Binder variants against an SCP2 domain-containing protein

Our target is a bacterial SCP2 domain-containing protein: MPVQFLSDEWVEGVKQRLNASESFRKNAGTAKAKLQQVITGGPDGERRYWIKIEDGQIDMGPGDIEQPDATITQDYETAAGMARSEVSPVSAFMTGKLKVNGSMMLLMQLQGAIAELPRAMEEMDIDY

We start from this minibinder: MTKKERKILLTLLMSFVKTIFAITALAAKELYKRGEITKEEFEKIMKSARESEEAVDRVMRKVK

Backbone model:
């Protein structure tokens, strides 16, 4: 039976897989990162989401996280284009459509850990 | 949560992931230009970023 995307079962499944992954733990290391997203101009208006990585663990949720280390802002059209590989993320960043405020070095440090997320999702049977 | 809402949030999550890969790629290019990492280190970072972006693409292709 597929797991519904963003259900409690999905969140726990993703966390369980990533927290058990030696690769995720190694890549996350001792990093403590609070990352804020803001997507404007979407079908439902502005959406805010956060991701926290701390002590080799990942957590995520809607809304705001207190004192984010980095905030990533873009409009929905840009976000959707990037997600579908129709918009180059590098180009969006260089032209100001994708804005990153805060620690860019922290984001680079987390690349390996974040890479595990889409891979974990591929291993799950998810109802999107 | 509705199917429409889940699609929007998937878009948010996947765009976030691609942002991280883009920042990493830009930083690696700059470090290589400055001679702070070897060609081998640079190519390994870029390969990893590309493979991760391909995984995002596979996830997105499953969405209707």
């Amino acid at each position: 039976m597929p797991v519904q995307f963003l259900s409690d079962e999905w969140v726990e499944g993703v966390k369980q897989r990533l927290n058990a992954s030696e690769s995720f733990r190694k890549n996350a290391g001792t990093a403590k990162a609070k990352l804020q997203q803001v997507i404007t101009g979407g079908p439902d208006g502005e959406r805010r989401y956060w991701i926290k990585i701390e002590d080799g663990q990942i957590d995520m949720g809607p809304g705001d996280i207190e004192q984010p280390d980095a905030t990533i802002t873009q409009d929905y059209e840009t976000a959707a284009g990037m997600a579908r590989s129709e918009v180059s993320p590098v180009s969006a960043f260089m032209t100001g459509k994708l804005k990153v405020n805060g620690s860019m070095m922290l984001l680079m440090q987390l690349q390996g850990a974040i890479a595990e997320l889409p891979r974990a999702m591929e291993e799950m049977d998810i109802d999107y | 949560m509705t199917k429409k809402e889940r699609k929007i949030l998937l878009t948010l999550l996947m765009s976030f992931v691609k942002t991280i890969f883009a920042i990493t790629a830009l930083a690696a290019k700059e470090l290589y230009k400055r001679g702070e990492i070897t060609k081998e280190e640079f190519e390994k970072i870029m390969k990893s970023a590309r493979e991760s972006e391909e995984a995002v693409d596979r996830v997105m292709r499953k969405v209707k």

Every structure and every change in binding we discuss is a computed prediction, and none has been measured.

If we made R58E, binding would probably be about the same. Arg58, on the binder's second helix, forms a salt bridge with target Glu122. Glutamate still touches that residue but puts like charges side by side. Since even this reversal is tolerated, the bridge seems to contribute little. The starting design remains the running best.

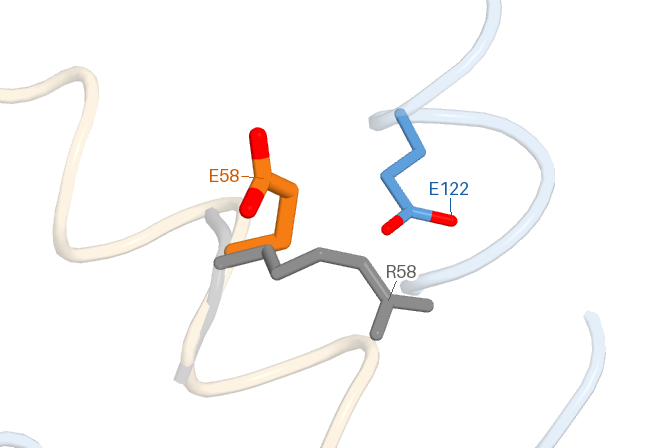
R58E beside target Glu122, with the old side chain in gray, the new one in orange and the target in blue. In every panel, a dashed line is a polar contact in that particular model; a bond that most other predictions lack is treated as absent in the text.

In the R58H mutant, the predicted interaction with the target is preserved. Histidine stays against target Glu122 and trades the salt bridge for a hydrogen bond, apparently an even exchange. We keep arginine.

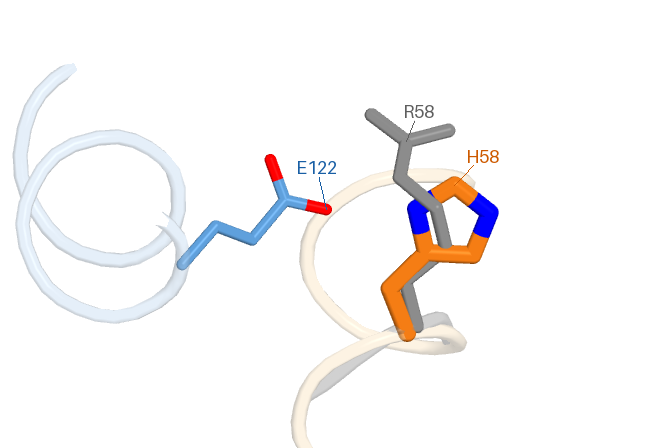
R58H next to target Glu122.

Per the model, binding after S15Y + V59M moves downward. Originally, Ser15 on the binder's first helix touches target Ala79, while Val59 on the second meets target Pro118, Met121 and Tyr128. The mutant cannot be placed reliably on the target, so we have no new contacts to read. Tyrosine may be too bulky for serine's place, but we cannot separate its effect from methionine's. We drop both.

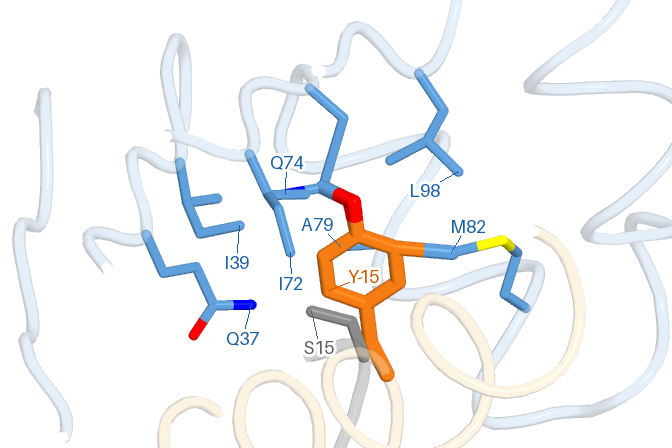
S15Y among target residues including Gln74, Ala79 and Met82.

Grafting L26M + S48L onto the running best leaves its predicted grip unchanged. On the first helix, methionine keeps leucine's contacts with target Val90 and Phe93. On the second, Ser48 only grazes target Gln111, whereas leucine rests against both Gln111 and Ala115. The added contact brings no evident benefit, and neither substitution stays.

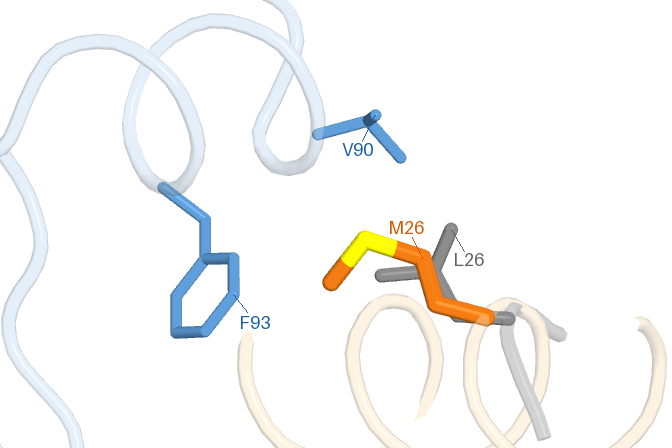
L26M with target Val90 and Phe93.

With A22S, binding would probably be unaffected. The binder's Ala22, in the first helix, lies against target Pro89 and Val90. Serine, similarly small but more polar, retains only the proline contact. That loss appears tolerable, and we stay with alanine.

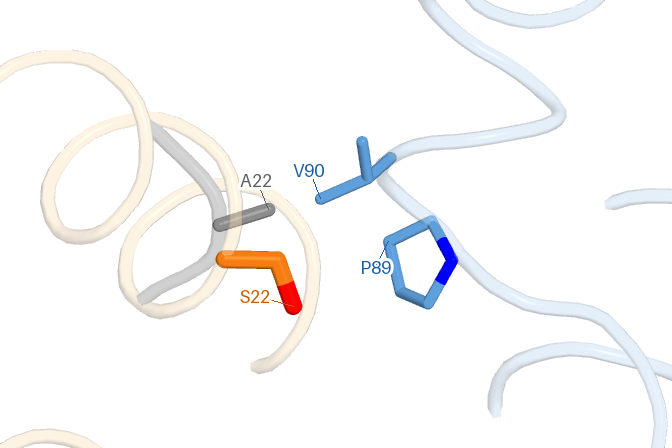
A22S beside target Pro89 and Val90.

In the K18I mutant, the modelled interaction holds steady. Lys18 on the first helix hydrogen-bonds to target Ser85 and the backbone of Met82, while lying along Met82 and Pro89. Isoleucine keeps the nonpolar contacts and gives up the hydrogen bonds, which suggests that they are dispensable. Lysine stays.

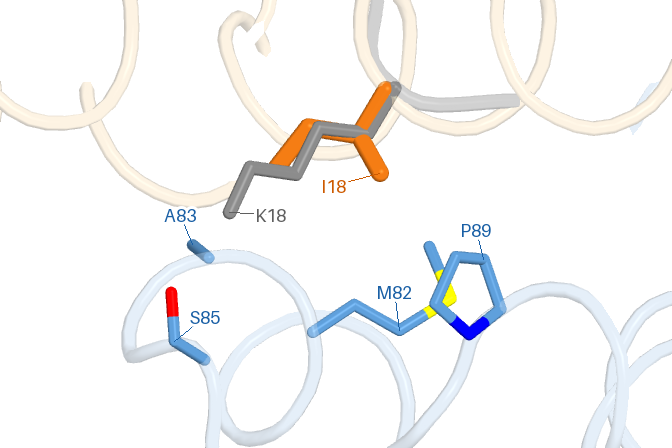
K18I near target Met82, Ser85 and Pro89.

Computed binding after R6Q + S15V moves neither up nor down. Early in the first helix, Arg6 touches target Gln4 and Phe5; glutamine instead hydrogen-bonds to the Phe5 backbone and touches Leu6. Valine at binder position 15 keeps target Ala79 and adds Met82. A small branched side chain seems to fit there, but we carry neither change forward.

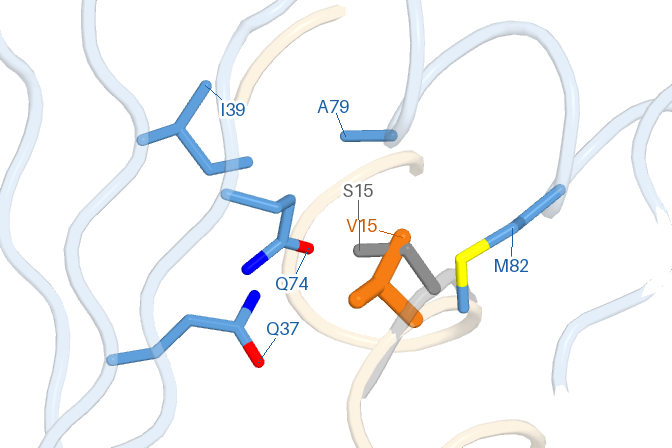
S15V with target Gln74, Ala79 and Met82 among its neighbours.

Putting R58Y into the running best leaves its expected grip as it was. Tyrosine leans on target Glu122 without the salt bridge, and a bridge appears between binder Glu51 and target Arg119. Position 58 looks permissive, and we still have the starting design.

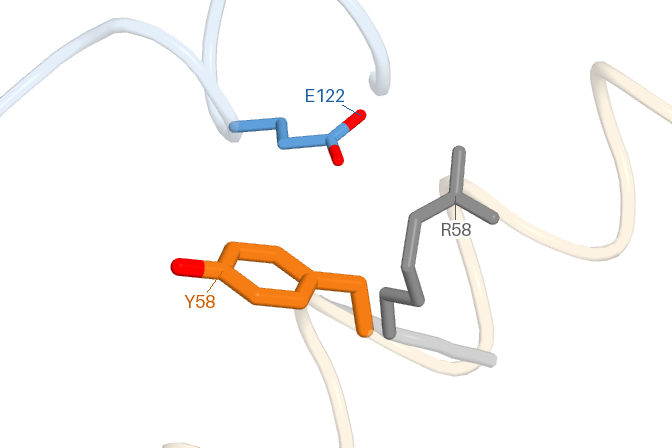
R58Y alongside target Glu122.

If we made I20V, binding would probably be improved. Ile20, midway along the first helix, sits against target Leu107, Gln111 and Ile114, and valine, one carbon smaller, touches the same residues. Elsewhere, binder Leu13 shifts from target Leu117 to Tyr49. Valine may fit more comfortably, though the contacts do not really explain the gain. This mutant becomes the running best.

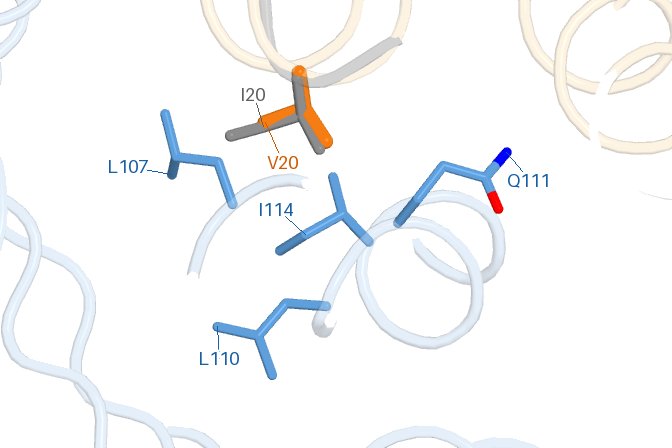
I20V among target Leu107, Leu110, Gln111 and Ile114.

In the L10I + A27L mutant, the predicted interaction is greatly strengthened. These positions lie toward opposite ends of the first helix. Binder Leu10 touches target Phe5, whereas isoleucine reaches Trp10, Met121 and Ile126. Binder Ala27 meets only target Met108, whereas leucine also reaches Met104 and Met105. Binder Arg6 also gains a salt bridge to target Asp8. Fuller hydrophobic packing is a plausible reason, though we cannot credit either substitution alone. Both join Val20 in the running best.

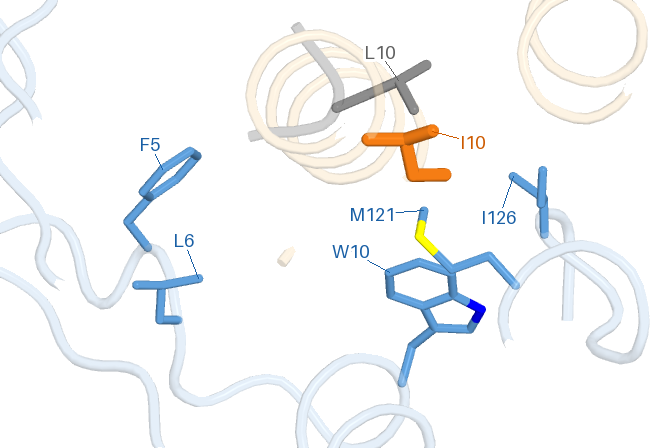
L10I with target Phe5, Trp10, Met121 and Ile126.

Per the model, binding after A49V stays level. Neither alanine nor valine at this second-helix position makes a lasting contact with the target, which is presumably why the swap matters so little. We keep alanine.

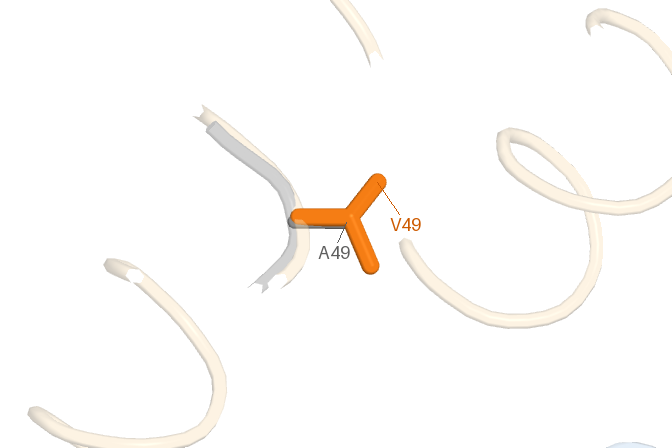
A49V, with no target residue near enough to draw.

Adding K18R to the running best leaves its predicted grip unchanged. Arginine preserves lysine's contacts with target Met82, Ser85 and Pro89, and also touches Ala83 and hydrogen-bonds to its backbone. Adding hydrogen bonds here seems to matter as little as removing them, so lysine remains.

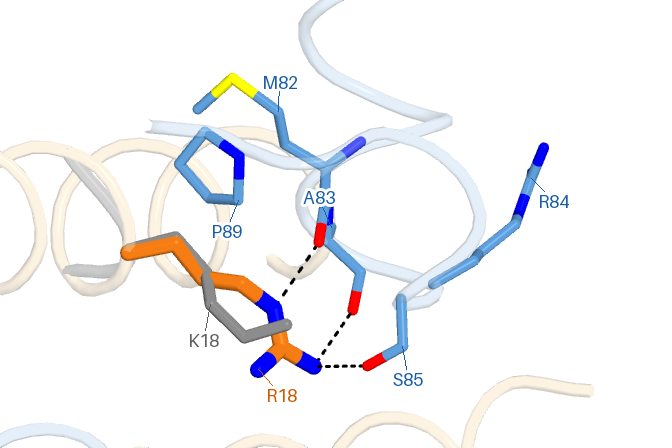
K18R beside target Met82, Ala83, Ser85 and Pro89.

If we made L12M + F21Y, both on the first helix, binding would probably be much the same. Binder Leu12 touches target Phe5, Ile39, Tyr49 and Tyr76. Methionine keeps Ile39, picks up Gln37 and Arg47, and moves a backbone hydrogen bond from Tyr49 to Gln37. Binder Phe21 rests on target Gln111 and Ala115, while tyrosine finds no stable partner. The effects may be small or may cancel, and we adopt neither.

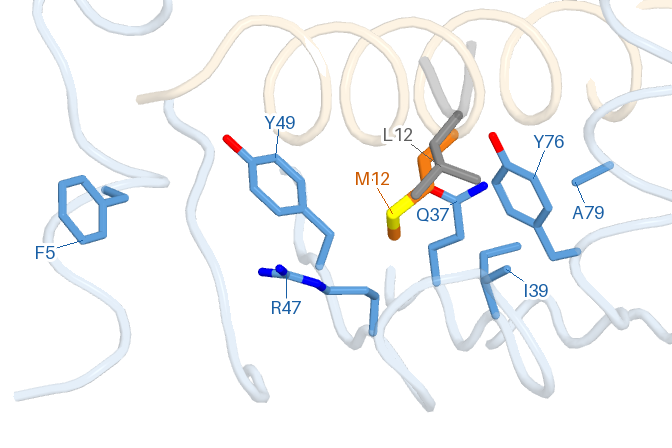
L12M amid target residues including Gln37, Ile39, Arg47 and Tyr49.

In the M14I + L27Y mutant, the modelled interaction is severely weakened. Met14 on the first helix reaches target Leu117, Pro118 and Met121; the shorter, branched isoleucine leaves that patch for Ala83. Tyrosine at binder position 27 keeps target Met105 and Met108 but loses Met104, and binder Arg6 loses its bridge to target Asp8. Disturbed hydrophobic packing at either substituted site could be responsible. We discard the pair.

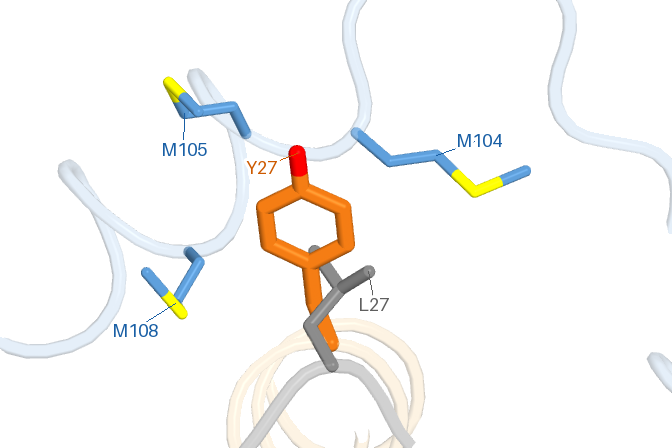
L27Y against target Met104, Met105 and Met108.

Predicted binding after T24I moves neither way. Thr24 on the first helix touches target Met108 and Gln111, and isoleucine adds Leu107. This neighbourhood seems to accept a more hydrophobic side chain without rewarding it, so threonine stays.

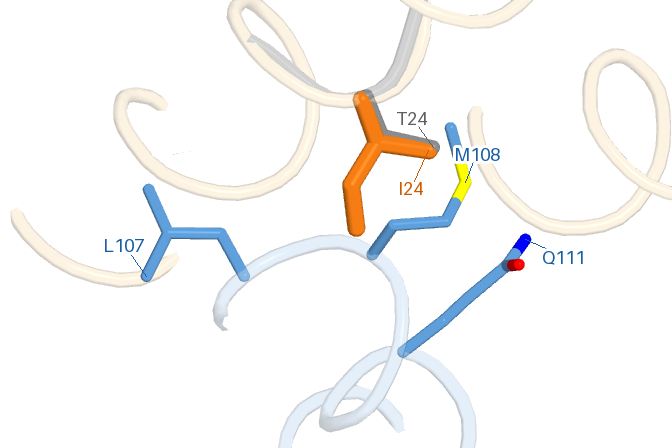
T24I with target Leu107, Met108 and Gln111.

Grafting F21N onto the running best improves its predicted grip. The binder's phenylalanine lies on target Gln111 and Ala115, whereas asparagine hydrogen-bonds to Gln111. On the second helix, Ser48 gains a backbone hydrogen bond to that same glutamine, and Ile45 meets target Met108. A compact amide may suit the glutamine better than an aromatic ring does, and may let the second helix settle. We carry Asn21 forward.

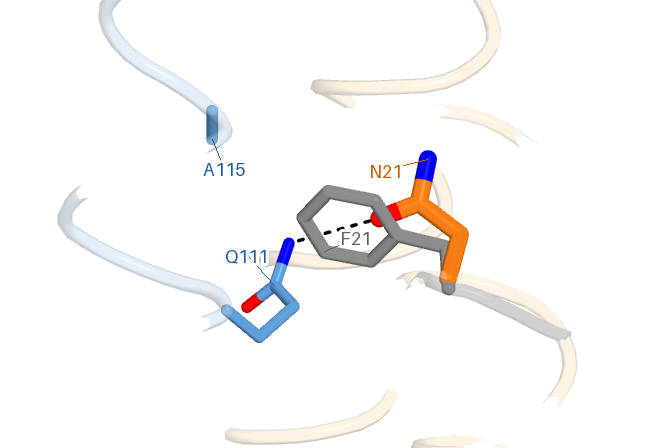
F21N beside target Gln111 and Ala115.

With M14L, binding would probably be unchanged. Leucine retains methionine's contacts with target Pro118 and Met121 but loses Leu117. Covering part of this hydrophobic patch appears to be enough, though it offers no advantage, and we keep methionine.

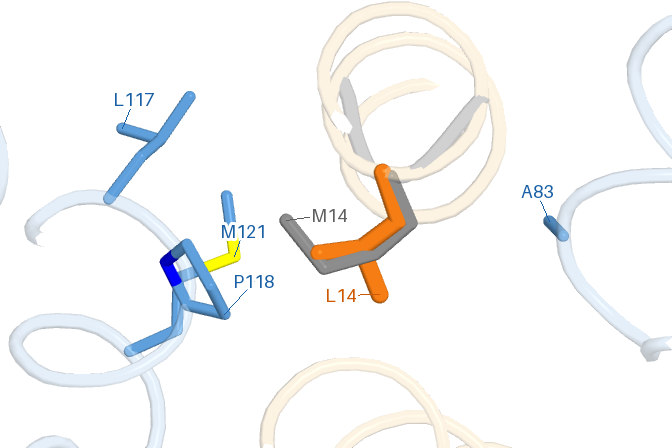
M14L near target Leu117, Pro118 and Met121.

In the F16W mutant, the predicted interaction is weakened. Phe16 on the first helix nestles among target Leu35, Gln37, Ile51, Ile72 and Ile114. Tryptophan loses Ile72, and binder Leu13 loses target Trp10. The larger ring may fit this mostly hydrophobic pocket less well and disturb its neighbours. Phenylalanine stays.

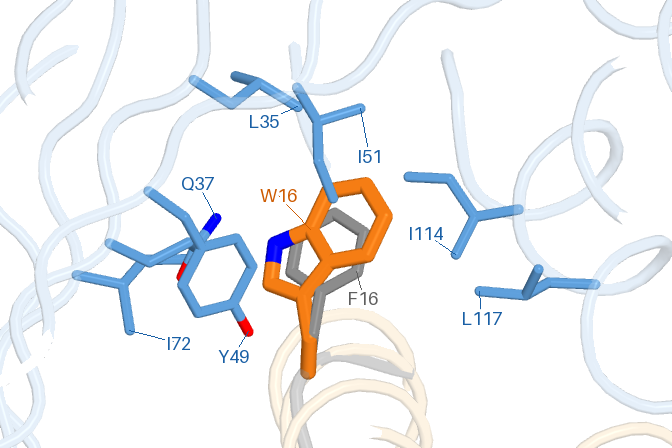
F16W among target Leu35, Gln37, Ile51, Ile72 and Ile114.

The best design overall carries L10I + I20V + F21N + A27L, and is predicted to bind far better than the start: MTKKERKILITLLMSFVKTVNAITALLAKELYKRGEITKEEFEKIMKSARESEEAVDRVMRKVK

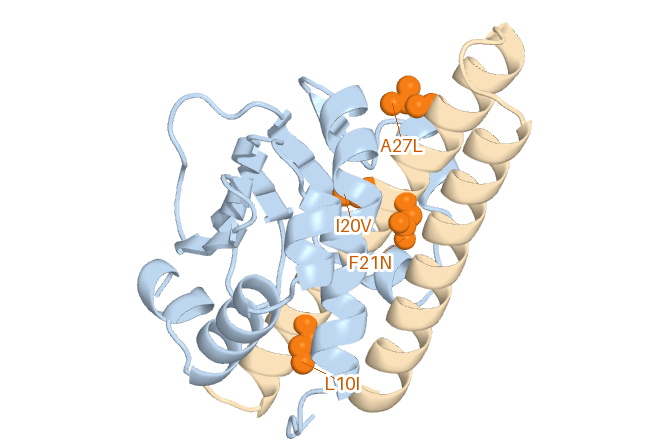
The whole final complex, with the target in pale blue, the binder in pale orange and the side chains that differ from the start as orange spheres.

So what does this target want? The predictions favor a largely hydrophobic face on the binder's first helix, with side chains sized to their sites. They favor Ile10 and Leu27, tested as a pair, the first against target Trp10 and Met121 and the second against target Met104, Met105 and Met108. Between them, the binder does best with phenylalanine at 16, valine at 20, and methionine or leucine at 14. At 21, the predictions prefer a small polar asparagine that can hydrogen-bond to target Gln111.

Binder positions 18 and 58 tolerate quite different chemistry, and extra contacts at 18 or 24 bring no predicted gain. The changes to avoid are tryptophan at 16 and the pairs S15Y + V59M and, above all, M14I + L27Y. Each introduces a larger aromatic side chain on the first helix, although only at position 16 do we see that change on its own.